# A helical minibinder against molybdopterin converting factor subunit 1

The binder covers a patch of strands and loops on molybdopterin converting factor subunit 1, from an unclassified betaproteobacterium. Phenylalanines lie at its centre, with charged and polar side chains around the rim and the C-terminal tail to one side. All structures and binding outcomes here are computed, not measured.

Target sequence: MLHVRMFASIKELTNTEEEFFPYENIETVTDLKKNLSLRGHPWETVFGGGMVVKAAVNKQFVADDFELRDGDEVAFFPPVTGG

Starting binder: SREERVIKDAISLINYVQEILEEVKDEEEKQESFLQFLDFMEAYDELLDSLKEDGEFDEEDLEEYNEKLKKLLKYAEKNFGDNEKYKKYVKKLQ

Predicted structure:
Amino acid sequence: MLHVRMFASIKELTNTEEEFFPYENIETVTDLKKNLSLRGHPWETVFGGGMVVKAAVNKQFVADDFELRDGDEVAFFPPVTGG
Amino acid sequence: SREERVIKDAISLINYVQEILEEVKDEEEKQESFLQFLDFMEAYDELLDSLKEDGEFDEEDLEEYNEKLKKLLKYAEKNFGDNEKYKKYVKKLQ
């Protein structure tokens, strides 16, 4: 399982603070973002490419091609835009 | 409101940075992680300053943000005070 956490406006937009996501067919942060976006609105709005979502894995910022492991914490933050 | 959203987002970030300080055991990893988040903290500080001119913030939210930020900076000054990125951040708060 991945421990997925949504922060700030991502939490508000998805109405989700945290969830445990199956570690199946997920290699990278990009893959996780794609899987979340496939849920449709509001997840597609946040993770579908229109918002620059920052990811931290186990308390370290990473690029989207970062390889995930089973049990990782993945935190998502919005860009800082004021709106 | 926009002000409510921004201050609550900033508090949410500060809480995550506090988790870094409490949960990351290795001091070098803790410092590296803290420094990565300084850019985010700076962006929120600038945004909050800009919004104070035109909007109203909940007094309790402002107090919470300021107290938590002060606590983080107290630790950071003792442990990371010589770091150039940290020093640059503190200068911008002034």

The binder presents two helices. From the first, Leu13 and Tyr16 reach target Phe77; from the second, Phe37 and Phe40 meet target Phe61 and Phe77. Each mutant is built on the reference, the best design so far, and compared with it.

## S12I + S33L + Q36Y + L47Q

With S12I + S33L + Q36Y + L47Q, predicted binding gets worse. Binder Ser33 and Gln36 originally hydrogen-bond to the backbone of target Lys59 and Phe61, respectively. The mutant docks differently: Leu33 meets target Phe7 and Phe77, while Tyr36 lies against the same rings and bonds to target Glu73. Binder Ile12 and Gln47 make no lasting contact. The backbone bonds may have helped set the original orientation.

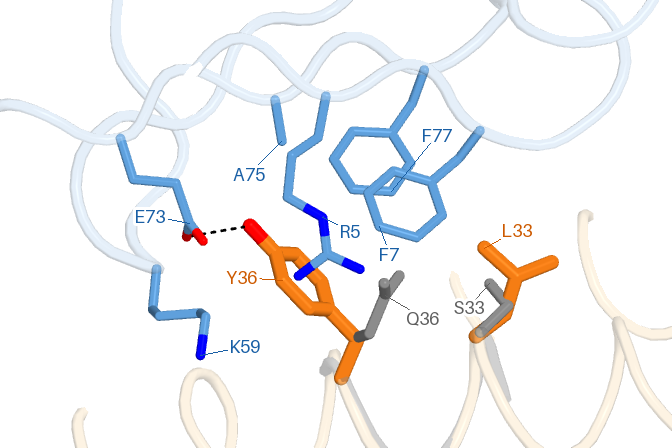
Q36Y and S33L near target Arg5, Phe7, Lys59, Glu73, Ala75 and Phe77, with the old binder overlaid on the new pose (old side chains gray, new orange, target blue). Only one of the repeated predictions is pictured each time, with dashes for its possible hydrogen bonds; only those that persist from model to model count as bonds in the text.

## E32K + Q36L

The predicted consequence of E32K + Q36L is greatly weakened binding, with no reliable docking. Leucine cannot reproduce the hydrogen bonds from binder Gln36 to target Gln60 and Phe61, a plausible cause. However, the charge also reverses at binder position 32, which only grazed target Gln60.

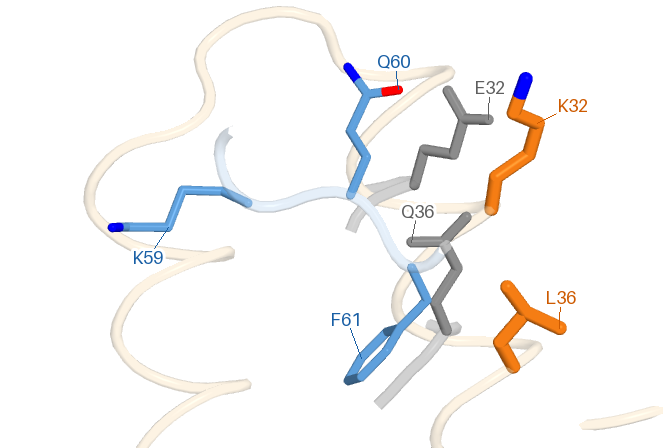
Q36L and E32K beside target Lys59, Gln60 and Phe61.

## A43E + Y44F

When A43E + Y44F goes into the binder, predicted affinity holds about level. Both positions touch target Val80 before and after, so this edge seems tolerant. Small contacts appear elsewhere, including a bond from binder Ser12 to the backbone of target Ala8, without net benefit.

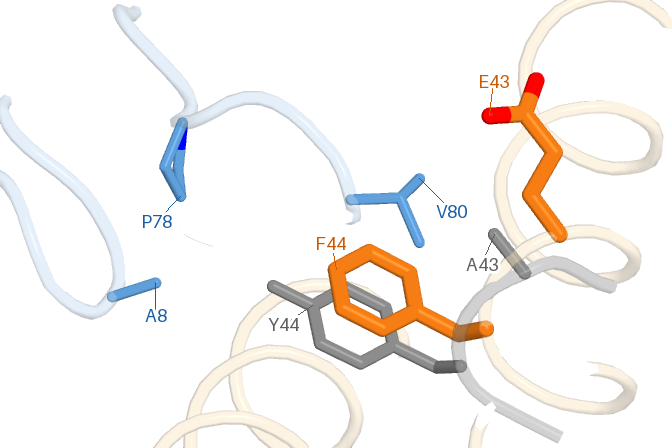
Y44F and A43E near target Ala8, Pro78 and Val80.

## Y16F + Q36D

In the Y16F + Q36D mutant, the modelled hold is far weaker and no convincing complex forms. Binder Tyr16 rests against target Phe7, Lys59, Ala75 and Phe77; phenylalanine keeps the ring but loses the hydroxyl that bonds to target Glu73. Binder Asp36 is shorter than glutamine and lacks its hydrogen-bond donor. Either loss could matter.

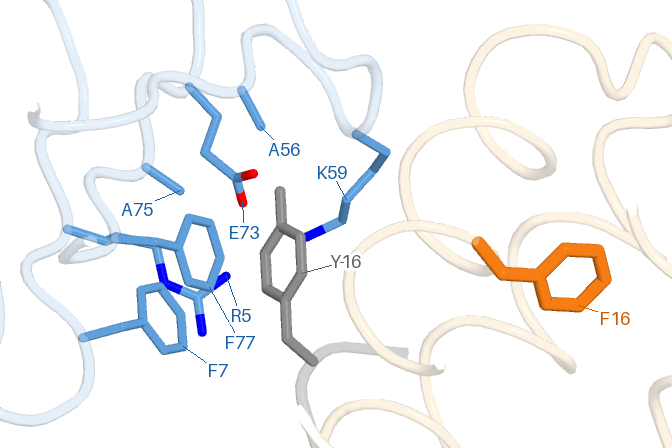
Y16F overlaid on the earlier pose, among target Arg5, Phe7, Lys59, Glu73, Ala75 and Phe77.

## E19S + E29Y

As for E19S + E29Y, computed binding gets worse. Binder Glu19 forms salt bridges with target Arg5 and Lys59, whereas serine keeps only a hydrogen bond to the lysine. Binder Tyr29 trades a backbone bond with target Gln60 for packing there and a bond to the backbone of target Asn58. The lost charge pairing is a likely cost.

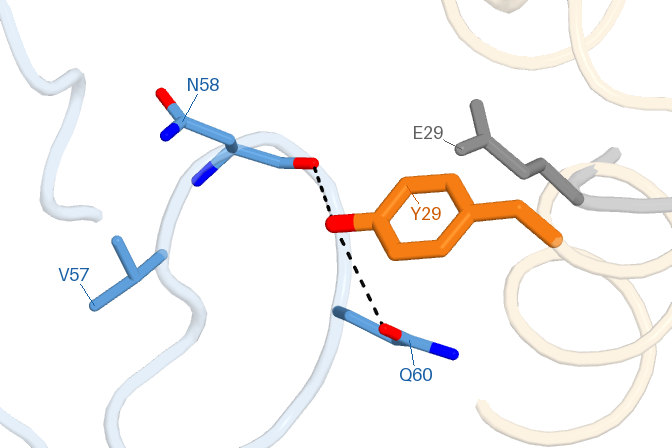
E29Y beside target Val57, Asn58 and Gln60.

## F37Q + F40E + Y44F + D58K

F37Q + F40E + Y44F + D58K severely weakens predicted binding, leaving no dependable pose. Polar groups replace the binder rings that cover target Phe61 and Phe77, and burying them would probably cost hydration with little in return. Binder Tyr44 was at the edge by target Val80, and Asp58 had no stable contact.

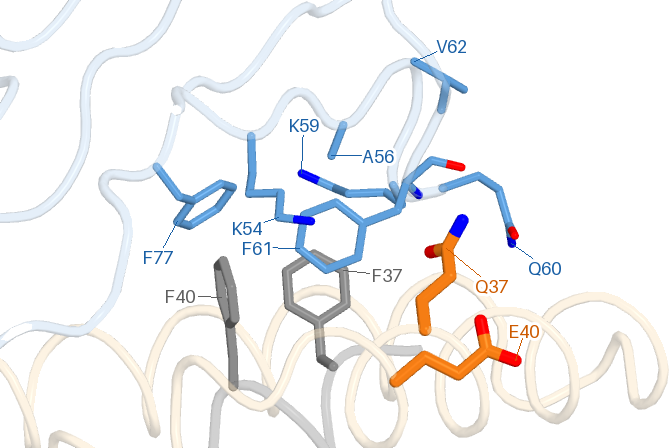
F40E and F37Q overlaid on the earlier pose, near target Lys54, Phe61 and Phe77.

## R5A + S12P + V24A + E29S

Putting in R5A + S12P + V24A + E29S makes predicted affinity fall sharply. Binder Ala5 is out of contact, Ala24 loses valine's contact with target Lys59, and Ser29 merely brushes target Gln60. The pose shifts, breaking the bridge from binder Glu19 to target Arg5. Proline lacks a backbone NH and may distort the first helix at position 12.

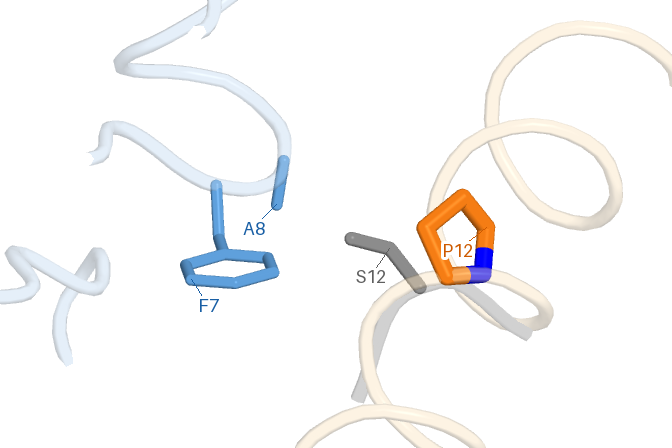
S12P beside target Phe7 and Ala8.

## F37M + A43E

In the F37M + A43E mutant, the predicted hold is stronger. Binder Met37 keeps phenylalanine's contact with target Phe61 but not Phe77, and Glu43 still touches target Val80. Binder Ser12 gains a bond to the backbone of target Ala8 and Glu32 bonds to target Gln60, while Tyr16 loses its bond to target Glu73.

Flexible methionine may let the helices settle better. A43E gave no gain alongside Y44F, which hints at F37M without isolating it. This mutant becomes the reference.

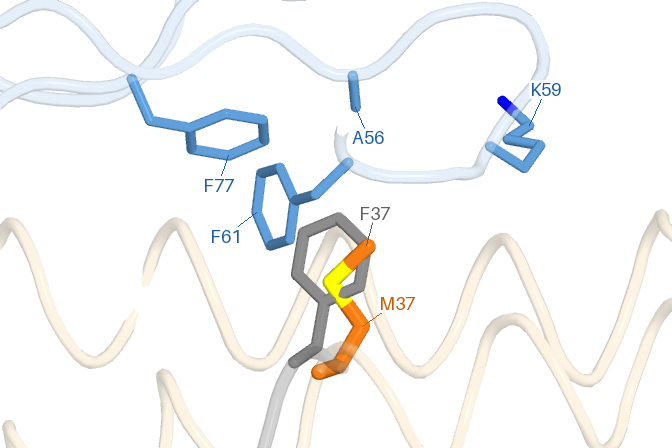
F37M near target Ala56, Lys59, Phe61 and Phe77.

## F40E + F57Y

With F40E + F57Y, predicted binding gets much worse, and docking becomes uncertain. Binder position 57 is away from the interface, whereas Phe40 lies against target Lys54 and Phe61. As in the earlier Glu40 mutant, the nearby lysine apparently cannot compensate for placing a carboxylate on a hydrophobic surface.

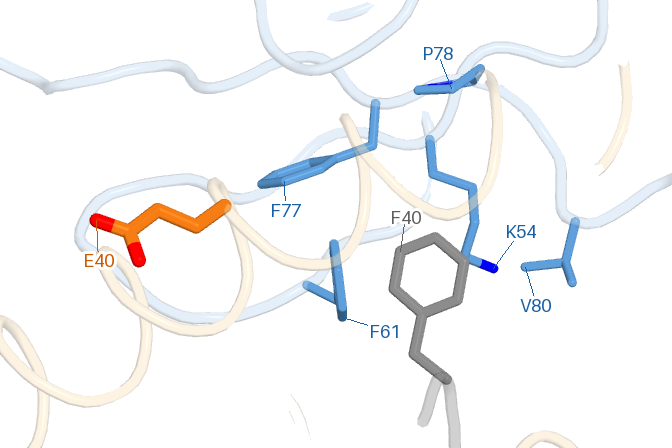
F40E overlaid on the earlier pose, near target Lys54, Phe61, Phe77, Pro78 and Val80.

## D9N + E32T + E43Q + L47I

The expected consequence of D9N + E32T + E43Q + L47I is weakened binding. Binder Asn9 touches target Ala8 and Pro78 but lacks aspartate's bond to the backbone of target Ser9. Binder Thr32 loses the bond to target Gln60, while Gln43 and Ile47 touch target Val80. Removing three acidic groups thus costs hydrogen bonds that the packing does not seem to replace.

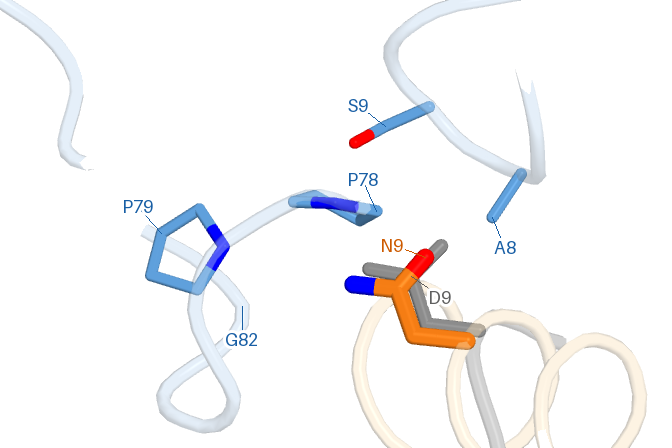
D9N near target Ala8, Ser9 and Pro78.

## E32D + Y44F

When E32D + Y44F is introduced, modelled affinity falls. Binder Asp32 retains the charge but, one methylene shorter, no longer bonds to target Gln60. Binder Phe44 touches target Val80 as tyrosine did. Since Y44F appeared earlier in a neutral pair, the shorter reach is the likelier cause.

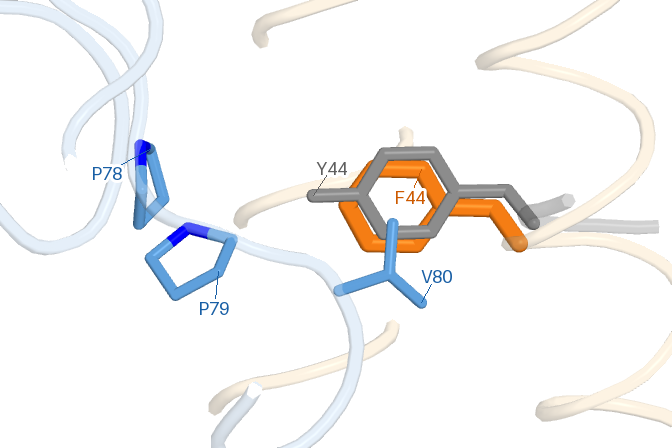
Y44F beside target Pro78, Pro79 and Val80.

## R5H + D9L + E32N + L47V

In the R5H + D9L + E32N + L47V mutant, the predicted hold is weaker. Binder Leu9 cannot bond to the backbone of target Ser9, Asn32 loses target Gln60, and Ser12 releases target Ala8. Binder His5 makes no lasting contact, and position 47 moves from target Thr81 to Val80. Lost polar contacts again offer an explanation.

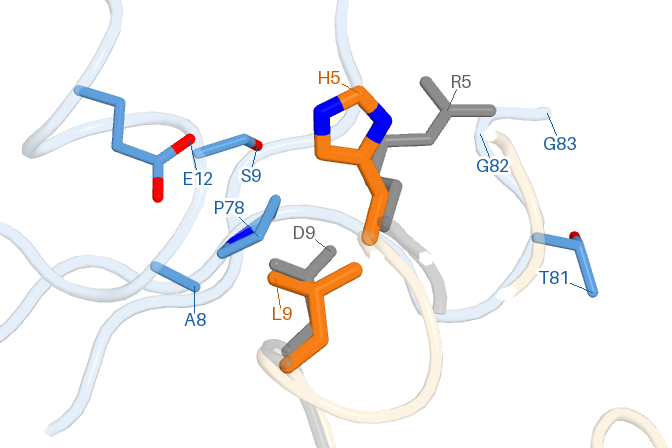
D9L and R5H near target Ala8, Ser9, Glu12, Pro78 and the Thr81–Gly83 tail.

## V6A + E23L + F40L + L47H

For V6A + E23L + F40L + L47H, computed binding gets worse. Binder Leu40 keeps target Lys54 and Phe61 and adds Phe77, and His47 touches target Val80. Binder positions 6 and 23 lose only glancing contacts. The smaller side chain at 40 may fit less well, but binder Glu32 and Gln36 also lose contacts with target Gln60, so the cause is unclear.

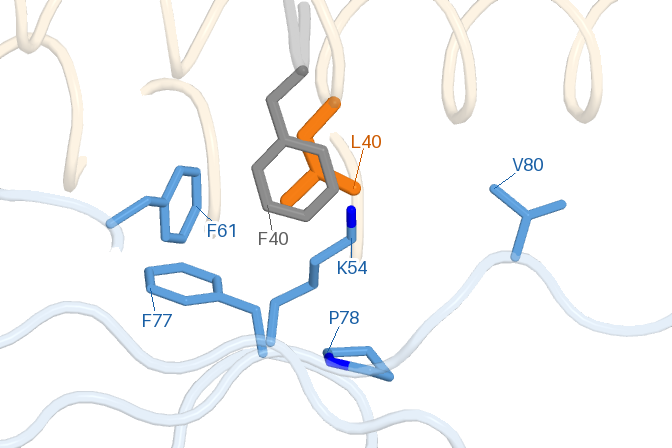
F40L among target Lys54, Phe61, Phe77, Pro78 and Val80.

## R5Q + S12D

R5Q + S12D leaves predicted binding roughly preserved. Binder Gln5 bonds to target Glu12, where arginine only skimmed the tail. Binder Asp12 keeps serine's bond to target Ala8 and adds a salt bridge to target Lys11. Such rim interactions compete with water, perhaps explaining why the reference is not displaced.

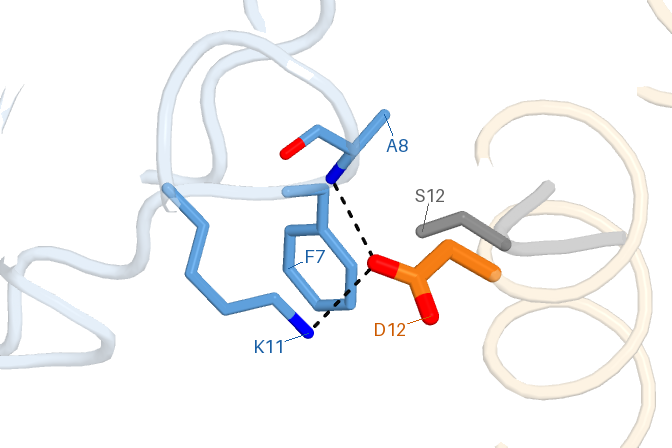
S12D beside target Phe7, Ala8 and Lys11.

## S33W + Q36V

With S33W + Q36V in the binder, expected affinity falls. Binder Trp33 still bonds to the backbone of target Lys59 and spreads over Gln60 and Phe61, but Val36 cannot keep glutamine's bond to the Phe61 backbone. The pose shifts, and binder Asp9 and Ser12 lose their bonds to the target backbone. The added bulk may lever the helices out of place.

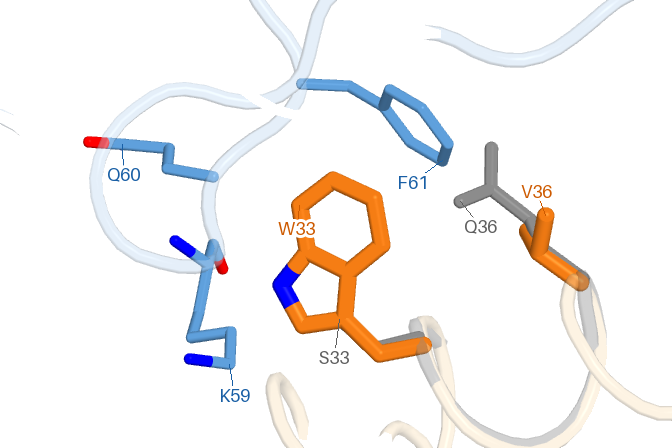
S33W and Q36V near target Lys59, Gln60 and Phe61, with the old binder overlaid on the new pose.

## R2L + R5H + M37W + E43Y

In the R2L + R5H + M37W + E43Y mutant, the modelled hold is weaker. Binder Trp37 reaches target Phe77 as well as Phe61. Binder His5 touches target Glu12, Tyr43 stays on target Val80, and position 2 remains clear. Binder Asp9 and Ser12 again lose their backbone partners, suggesting that a large ring at 37 disturbs the fit.

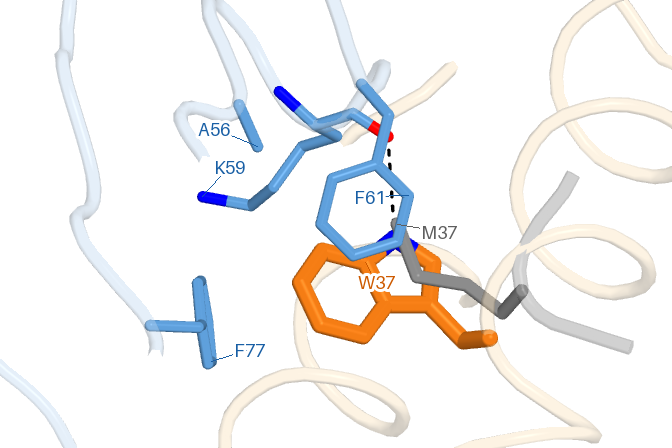
M37W near target Ala56, Lys59, Phe61 and Phe77.

## S12Y + E32G

When it comes to S12Y + E32G, predicted binding gets worse. Binder Tyr12 exchanges the bond to target Ala8 for one to Lys11 and adds packing on Phe7. Binder Gly32 gives up target Gln60 and may also loosen its helix, which could outweigh those additions.

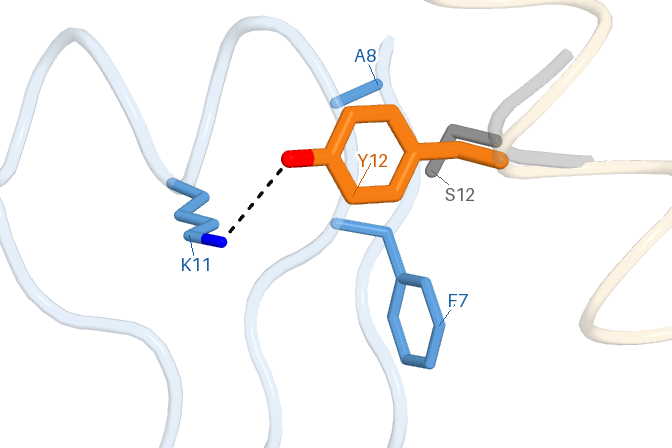
S12Y beside target Phe7, Ala8 and Lys11.

## R5L + E23Y + E27P + L47Q

The predicted consequence of R5L + E23Y + E27P + L47Q is strengthened binding. Binder Leu5 lies against target Glu12, while Tyr23, Pro27 and Gln47 make no persistent contact. As the pose shifts, binder Leu13 gains target Phe7 and Asp9 pairs with target Lys11, although Asp9 and Ser12 lose their bonds to the target backbone. Those bonds therefore appear dispensable.

Binder Pro27 sits at the start of the second helix, where proline is often well accommodated. No single change can be credited, and all four are carried forward.

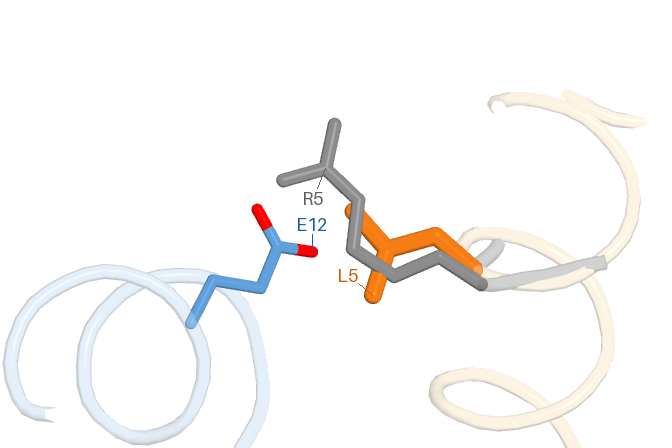
R5L beside target Glu12, with the old binder overlaid on the new pose.

## The resulting design

This last mutant is the best overall, combining R5L + E23Y + E27P + F37M + A43E + L47Q. Its interface is modelled with confidence, and its predicted binding is far better than that of the starting binder.

Final sequence: SREELVIKDAISLINYVQEILEYVKDPEEKQESFLQMLDFMEEYDEQLDSLKEDGEFDEEDLEEYNEKLKKLLKYAEKNFGDNEKYKKYVKKLQ

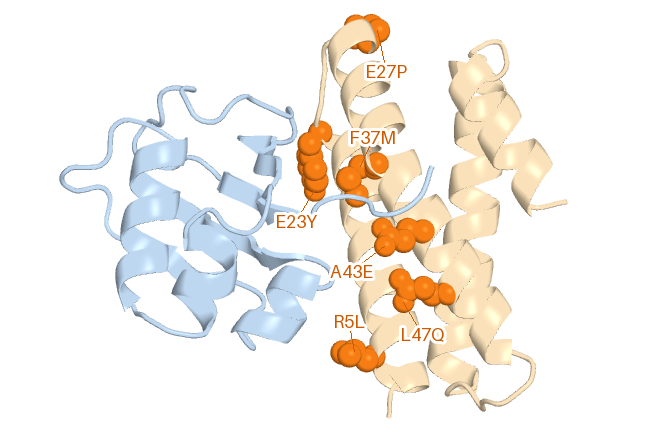
The final complex, with the target pale blue, the binder pale orange and the changed side chains as orange spheres.

## What the target wants

The predictions favor a hydrophobic centre, with binder Leu13, Tyr16, Met37 and Phe40 covering target Phe7, Phe61 and Phe77. The best design pairs flexible methionine at 37 with aromatic rings at 16 and 40.

Around that centre, they favor polar side chains of suitable reach: binder Asp9 near target Lys11, Glu19 between target Arg5 and Lys59, and a small Ser33 against the Lys59 backbone. Binder Gln36 and Glu32 also seem worth keeping. Every mutant replacing either fares worse, although Glu32 has no firm contact in the final model. Binder positions 5, 43 and 47 allow more variety.

Because the changes come in groups, the cautions are inferences: avoid an acid at binder position 40, tryptophan at 33 or 37, and proline within the first helix. Extra contacts alone are a poor guide to predicted affinity.